The target is SH3 domain binding glutamate rich protein like 2, from jawed vertebrates, and the sequence used may be a single domain of it. Its site spans a helix and the neighbouring loops and strands, mixing hydrophobic side chains with polar and charged ones.

Target sequence: MVIRVFIASSSASVAIKKRQQDVVRFLEANRIEFEEVDITMSEEKRQWMYKNIPEDRQPAQGNPLPPQIFSDDRYCGVSSCCGCHWMIY

Starting antibody Fv: VH: EVQLLESGGGLVQPGGSLRLSCAASGFTFSEYIMNWVRQAPGKGLEWVSSIWSYENTAYYADSLKGRFTISRDNSKNTLYLQMNSLRAEDTAVYYCARDDRLAFDIWGQGTLVTVSS VL: QSVLTQPPSASGTPGQRVTISCTGTSSNTGAGLLISWYQQLPGTAPKLLIYGNNKRASGVPNRFSGSKSGTSASLAISGLRSEDFADYYCGTFDFSEMRTVFGGGTRLEIK

Co-folded model of the target and the binder:
């Protein structure tokens, strides 16, 4: 079983960079062996990521954004910043 | 000799507050994500909150409605849970647990919180 | 509804093999769940048995084994012993919400 994290190494979005970093740090802190899959320069890797996210998890418009986590070929999800919202209150 | 020891439980009235502590020893505390898990009498395990080893990023169960705050002091190897606006349904044994490899590999013995008038 | 569903009880006799199921049903969790299993003896804290679907925690006898197929996981206990009387919980980490979910627990009786 291999955990794969799809990322965009040259994303212009600060939010995407932060989420990618948080996922990687979380996996490292849990001592989980994983592979980063950089989609920036690979149409093949981007298309694979788009096609393998379940229909009910796809965005209403546009393409899914990194980071995305898979266990082998099965979708595990993407993190959100919900914890930050709860801590502020 | 990896150990976690909870303290700070007790009897408290509804609406009251309580701060739980979890003292860690035998491992590099700052390298691990830490969790609180509770168990109401006769019931199953319920995850409460986690706090990361980096930047103290924290997550909470939706059922807490913003009443609890997890924190850690890495210089003291101690995890905390501040519980405010306590309710009868918060009555439970509270465990701290170390997160490793996406599982809770070390648990404390728990501390009982009873919320009753 | 719980993300992870377990039968509330199971039973077996000494020496037999029993399995305890854990089934994911949440739309917020994908088929790629990583399942852990915990044993809670009466009056004690939970103890990790299995992590990563099928890997035994340190010190856990090989008569405890885990498996997973799709959204369904199983804990198998072979060579049942009276000390296996306990509550058993499955757990998983939900990457979408960055939180841990437990099943409702299964009480294993040894007859």
């Amino acid at each position: 079983m291999v955990i794969r994290v799809f990322i965009a190494s040259s994303s212009a979005s600060v939010a995407i960079k932060k989420r990618q970093q948080d996922v990687v740090r979380f996996l490292e802190a849990n001592r989980i062996e994983f592979e980063e899959v950089d989609i920036t320069m690979s149409e093949e890797k981007r298309q694979w990521m788009y096609k393998n996210i379940p229909e009910d998890r796809q965005p209403a418009q546009g393409n899914p954004l990194p980071p995305q986590i898979f266990s082998d070929d099965r979708y595990c999800g993407v993190s959100s910043c919900c914890g930050c919202h709860w801590m502020i209150y | 000799e990896v150990q976690l020891l909870e303290s700070g439980g007790g009897l408290v009235q509804p609406g009251g507050s309580l701060r739980l502590s979890c003292a860690a020893s035998g491992f590099t505390f700052s390298e691990y994500i830490m969790n609180w898990v509770r168990q109401a009498p006769g019931k199953g395990l319920e995850w409460v909150s986690s706090i990361w080893s980096y930047e103290n990023t924290a997550y909470y169960a939706d059922s807490l409605k913003g009443r609890f705050t997890i924190s850690r002091d890495n210089s003291k190897n101690t995890l905390y849970l501040q519980m405010n606006s306590l309710r009868a349904e918060d009555t439970a044994v509270y465990y701290c647990a170390r997160d490793d490899r996406l599982a809770f590999d070390i648990w404390g013995q728990g501390t009982l919180v009873t919320v009753s008038s | 509804q719980s993300v992870l569903t377990q039968p509330p009880s199971a039973s077996g006799t000494p020496g037999q093999r029993v399995t305890i199921s854990c089934t994911g049903t949440s739309s917020n969790t994908g088929a790629g769940l990583l399942i852990s299993w915990y044993q809670q003896l009466p009056g004690t804290a939970p103890k990790l048995l299995i992590y990563g679907n099928n890997k035994r925690a340190s010190g856990v006898p090989n008569r405890f084994s885990g498996s997973k197929s799709g959204t369904s996981a199983s804990l198998a206990i072979s060579g049942l012993r009276s000390e296996d009387f306990a509550d058993y919980y499955c757990g998983t980490f939900d990457f979408s919400e960055m939180r841990t979910v437990f099943g409702g627990g299964t009480r294993l009786e040894i007859k």

Numbering runs sequentially along each chain. All structures and outcomes here are computed, and none has been confirmed by experiment.

## Variant 1

Do heavy-chain I33M, S53I and R101E together improve binding to the target?

Result: No, a large regression is predicted. Originally, heavy-chain I33 rests against target F26 and A29, S53 grazes target A29, and R101 hydrogen-bonds to target N30. The variant has no reliable pose, and the loss cannot be assigned to one replacement.

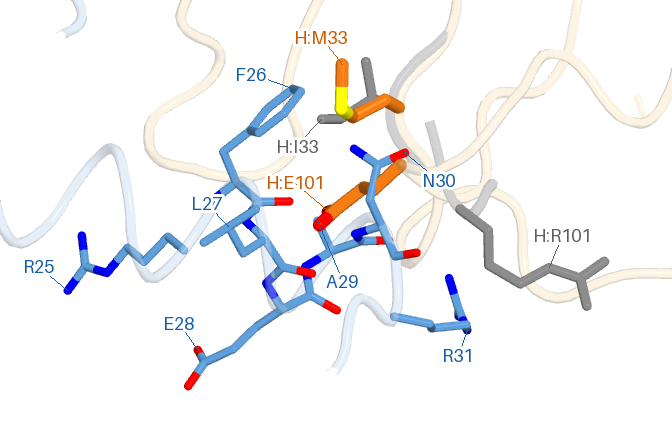
Heavy-chain R101E and I33M, overlaid on the earlier pose near target F26, A29 and N30, with old side chains gray, new ones orange and target residues blue. Only one of the repeated predictions is pictured each time, with dashes for its possible hydrogen bonds; only those that persist from model to model count as bonds in the text.

## Variant 2

Is the variant with heavy-chain E31R and L102D and light-chain F93Q an improvement over the running best?

Result: No, it is a long step backward in the model. Heavy-chain E31 had a salt bridge to target R31, while heavy-chain L102 and light-chain F93 both touched target F26. No dependable pose emerges. Charge repulsion and lost hydrophobic packing could both contribute.

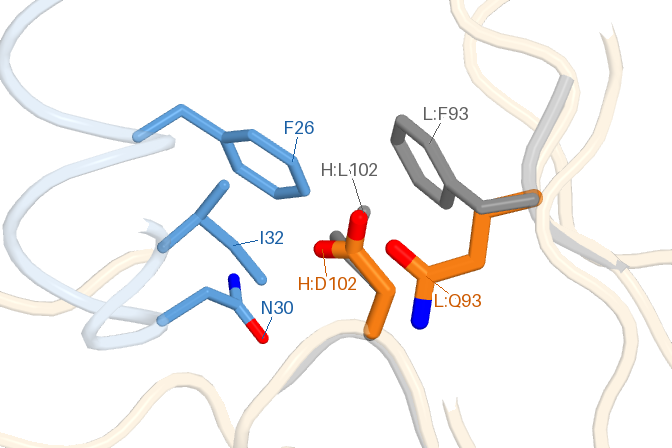
Heavy-chain L102D and light-chain F93Q, overlaid on the earlier pose beside target F26, N30 and I32.

## Variant 3

After light-chain M98F, does the antibody bind more or less avidly?

Result: Apparently neither; predicted binding is unchanged. Phenylalanine lies against target F26 as methionine did, suggesting that either hydrophobic side chain serves. Light-chain S96 gains a hydrogen bond to the target C76 backbone, while heavy-chain E31 loses its salt bridge.

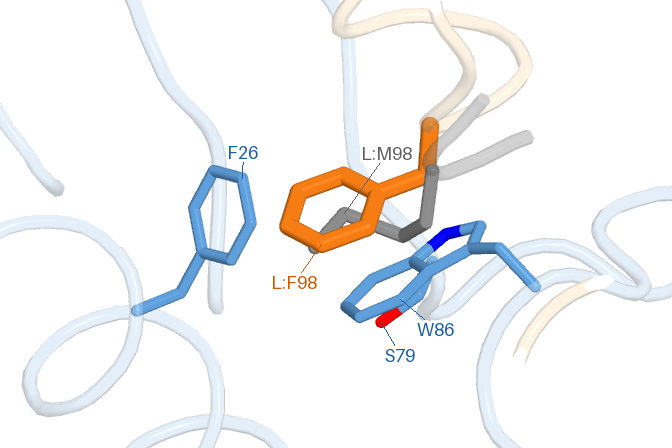
Light-chain M98F with target F26, S79 and W86.

## Variant 4

True or false: heavy-chain E31K, Y32D and W52Y together strengthen binding.

Result: False; predicted binding gets weaker. Heavy-chain E31 and Y32 both engaged target R31, and heavy-chain W52 covered target D22 and F26. The new pose is uncertain. Lysine facing arginine may be unfavorable, but its effect is not isolated.

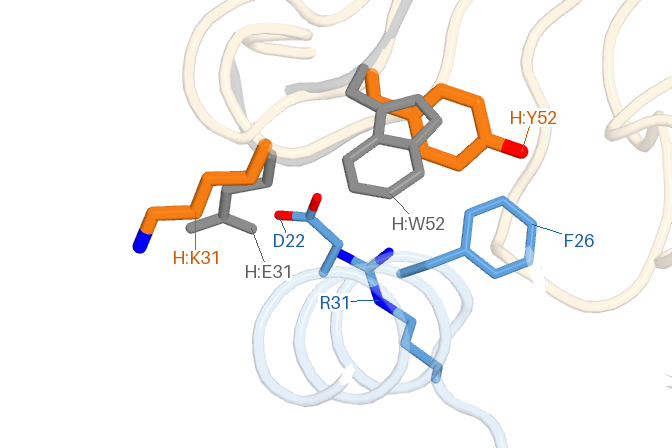
Heavy-chain W52Y and E31K, overlaid on the earlier pose beside target D22, F26 and R31.

## Variant 5

Would you expect heavy-chain Y54R to destabilise the complex?

Result: No, computed stability stays about the same. The tyrosine packed against target R25 and hydrogen-bonded to it, whereas arginine finds no lasting partner. The pose shifts, and new light-chain contacts with target I32, R57 and C76 may compensate.

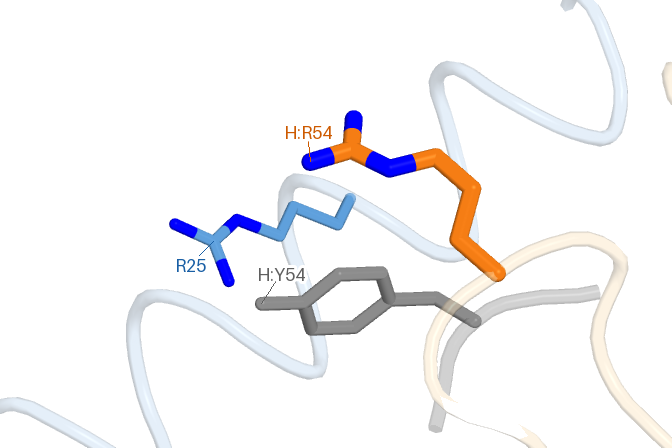
Heavy-chain Y54R beside target R25.

## Variant 6

True or false: with heavy-chain A58L, the antibody no longer binds as well as the running best.

Result: False; it is predicted to bind about as well. Alanine made no persistent contact, while leucine meets target Y89 through packing and a backbone hydrogen bond. Light-chain L33 also gains contacts, but the heavy-chain E31 salt bridge disappears, possibly offsetting these additions.

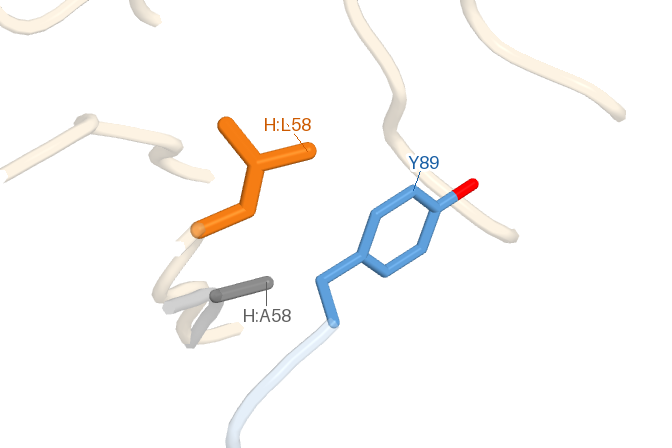
Heavy-chain A58L beside target Y89, with the old binder overlaid on the new pose.

## Variant 7

Do heavy-chain Y32N and S53I with light-chain F93W represent an improvement?

Result: No, the model gives a severe regression. The original residues contacted target R31, A29 and F26, respectively, and the variant cannot be placed confidently. Losing the tyrosine ring or crowding the helix with larger side chains might be responsible.

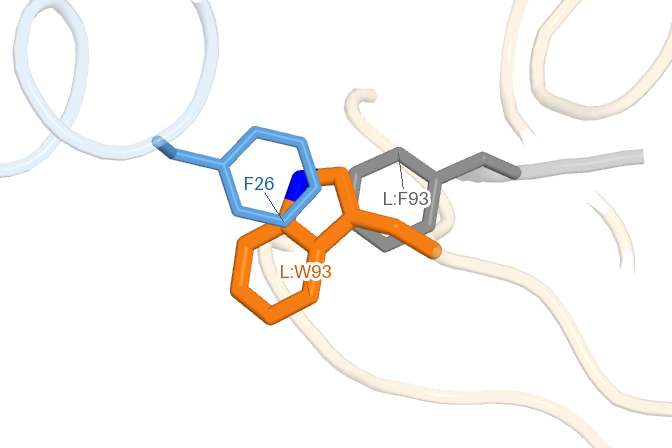
Light-chain F93W beside target F26.

## Variant 8

Is the heavy-chain I33N, W52Y and D100T variant an improvement over the running best?

Result: No, its predicted binding falls far behind. Heavy-chain I33 and W52 flanked target F26, and heavy-chain D100 formed a salt bridge with target R31. The replacements reduce hydrophobic surface and remove a charge, but without a trustworthy pose the cause stays unresolved.

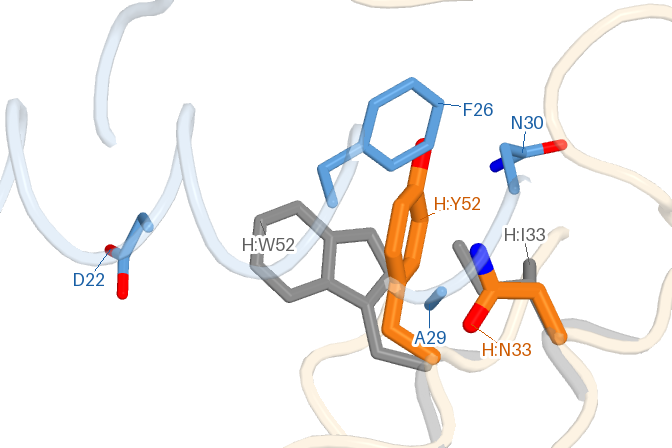
Heavy-chain W52Y and I33N, overlaid on the earlier pose near target D22, F26, A29 and N30.

## Variant 9

After heavy-chain Y54S and light-chain L34I and F95Y, does the antibody bind more or less avidly?

Result: Less avidly, the prediction suggests. Heavy-chain S54 gives up the tyrosine's contacts with target R25. Light-chain I34 keeps target M1 and adds I3, while light-chain Y95 keeps target F26, I69 and C76 but loses L27. Its hydroxyl may suit that hydrophobic patch poorly, though it is not tested alone.

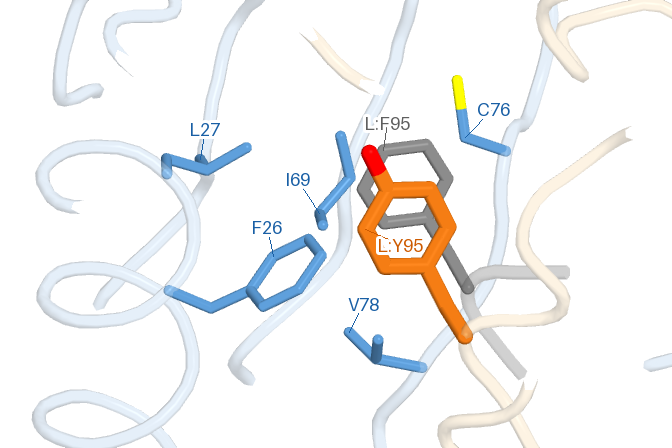
Light-chain F95Y among target F26, L27, I69, C76 and V78.

## Variant 10

True or false: light-chain L34D strengthens binding.

Result: False; modelled binding weakens. Leucine rested against target M1, and with aspartate the pose becomes uncertain. A carboxylate is probably costly to bury against a hydrophobic side chain.

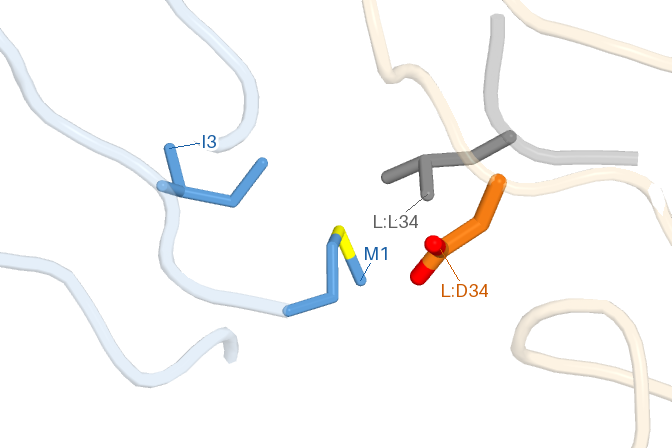
Light-chain L34D, overlaid on the earlier pose beside target M1 and I3.

## Variant 11

Would you expect light-chain L34I alone to destabilise the complex?

Result: No, the complex is predicted to be stabilised, and this becomes the running best. Isoleucine keeps target M1 and also reaches S71, so its differently branched hydrophobic shape may fit better. Light-chain S96 gains a hydrogen bond to the target V78 backbone, although heavy-chain L102 stops packing against target N30. Variant 9's loss therefore probably involves its other replacements.

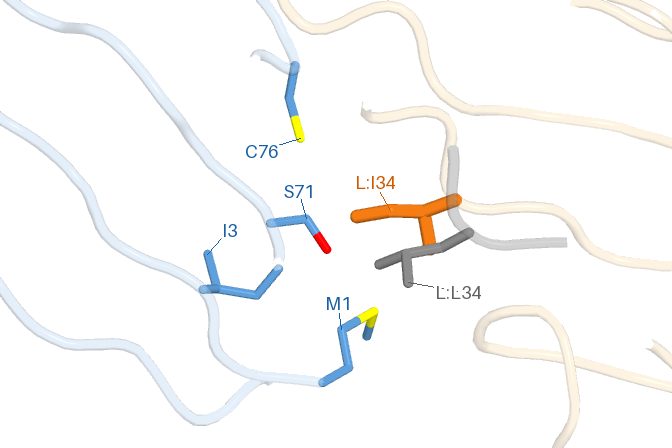
Light-chain L34I with target M1, I3, S71 and C76.

## Variant 12

True or false: with heavy-chain W52F, the antibody binds less well than the running best.

Result: False; computed binding is comparable. The smaller ring still covers target D22 and F26, so tryptophan appears unnecessary. Nearby contacts trade off: target R25 gains a salt bridge with heavy-chain E55 but loses its hydrogen bond with heavy-chain Y54.

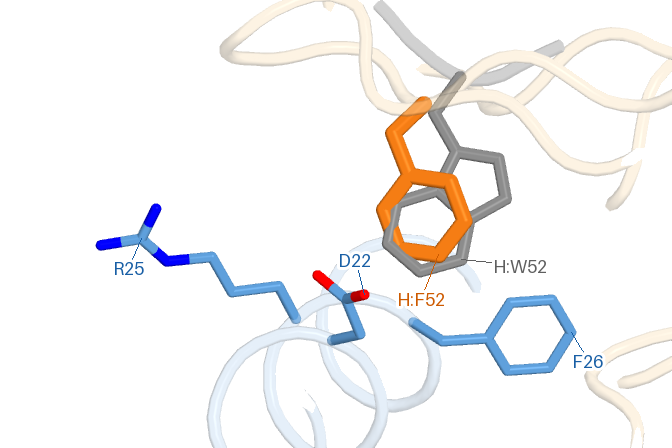
Heavy-chain W52F with target D22, R25 and F26.

## Variant 13

Do heavy-chain Y32N and D99S with light-chain F93G improve binding?

Result: No, a steep regression is predicted. The original side chains lay against target R31, brushed N30 and packed against F26, respectively. No reliable pose remains. Removing two aromatic rings plausibly strips away packing, but the individual effects are unknown.

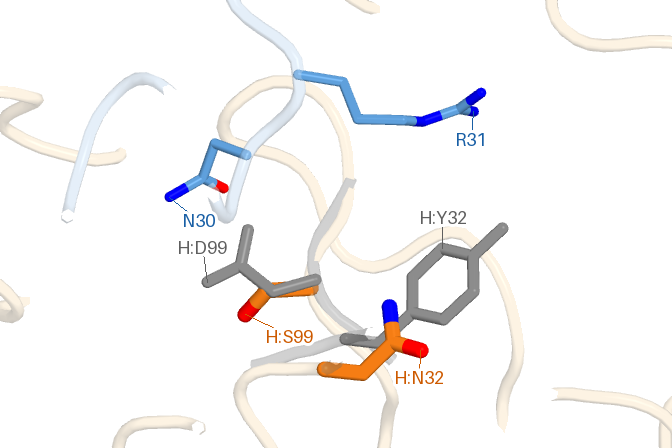
Heavy-chain D99S and Y32N near target N30 and R31.

## Variant 14

Is heavy-chain D99M an improvement over the running best?

Result: Yes, a predicted improvement, and it is carried forward. Aspartate only skimmed target N30, whereas methionine packs against both N30 and F26. A longer, uncharged side chain probably fills this space while avoiding burial of a charge. Heavy-chain L102 also recovers its packing against target N30.

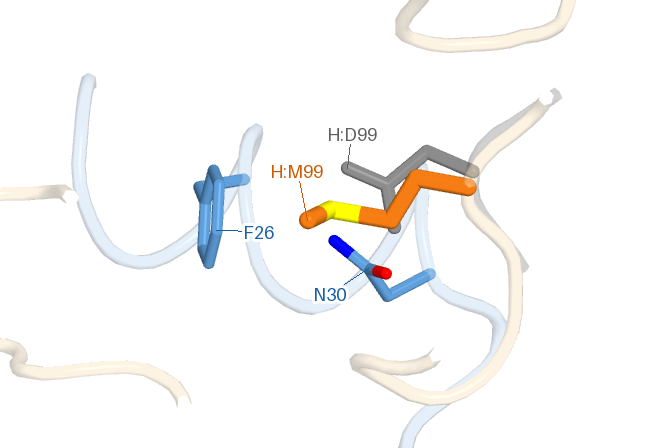
Heavy-chain D99M beside target F26 and N30.

## Variant 15

After light-chain T29K, F93I and M98F, does the antibody bind more or less avidly?

Result: More avidly in the model, so all three are kept. Light-chain position 29 has no stable target contact before or after. Light-chain I93 retains target F26, and light-chain F98 extends from target F26 to D22 and V23. Light-chain F95 also reaches target V78. Broader packing may explain the gain, but M98F alone was neutral in the starting design, and no single replacement can be credited.

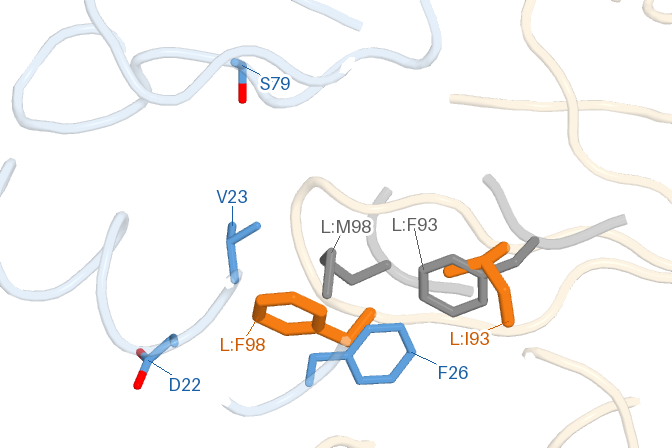
Light-chain M98F and F93I with target D22, V23, F26 and S79.

## Variant 16

True or false: heavy-chain D100N strengthens binding.

Result: False; predicted binding is essentially unchanged, so aspartate stays. Its salt bridge with target R31 gives way to glancing contacts between asparagine and target N30 and R31. That charge pair apparently contributes little overall.

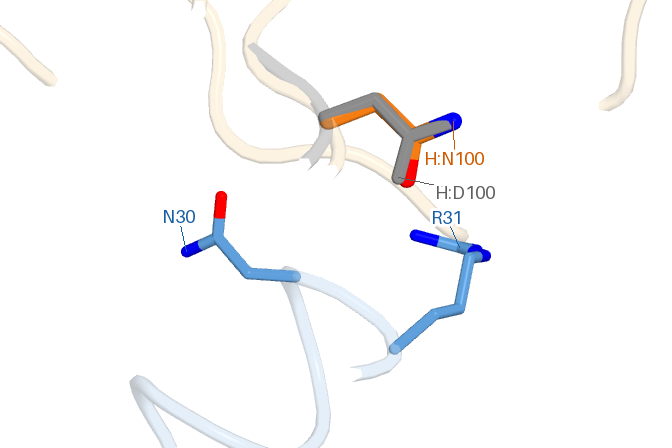
Heavy-chain D100N beside target N30 and R31.

## What the target wants

The overall best is variant 15, carrying heavy-chain D99M and light-chain T29K, L34I, F93I and M98F. It has a confidently modelled interface and is predicted to bind far better than the start.

Final sequence: VH: EVQLLESGGGLVQPGGSLRLSCAASGFTFSEYIMNWVRQAPGKGLEWVSSIWSYENTAYYADSLKGRFTISRDNSKNTLYLQMNSLRAEDTAVYYCARMDRLAFDIWGQGTLVTVSS VL: QSVLTQPPSASGTPGQRVTISCTGTSSNKGAGLIISWYQQLPGTAPKLLIYGNNKRASGVPNRFSGSKSGTSASLAISGLRSEDFADYYCGTIDFSEFRTVFGGGTRLEIK

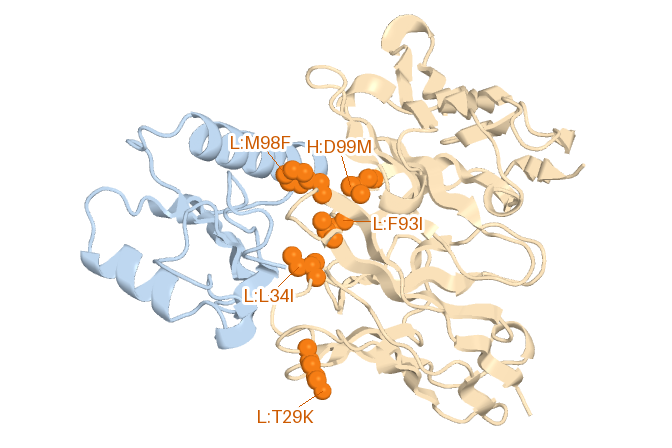
The final complex, with the target pale blue, the binder pale orange and side chains that differ from the start as orange spheres.

The predictions favor a hydrophobic enclosure around target F26, built from heavy-chain I33, W52, M99 and L102 and light-chain I93, F95 and F98. Methionine outperforms aspartate at heavy-chain 99, and either tryptophan or phenylalanine serves at heavy-chain 52. Light-chain F95 extends the packing across target L27, I69, C76 and V78. Beside target M1, light-chain 34 does best with isoleucine, ahead of leucine and then aspartate.

At the polar edge, heavy-chain R101 and L102 hydrogen-bond to target N30 through backbone atoms, and heavy-chain Y32 rests against target R31. The salt bridges to target R31 and the heavy-chain Y54 contacts with target R25 look more negotiable, since each can be lost without a predicted penalty.

The predictions argue against charge at light-chain 34. They also counsel caution over combinations that put polar or tiny side chains around target F26 or remove the heavy-chain Y32 ring, although those replacements are never tested singly.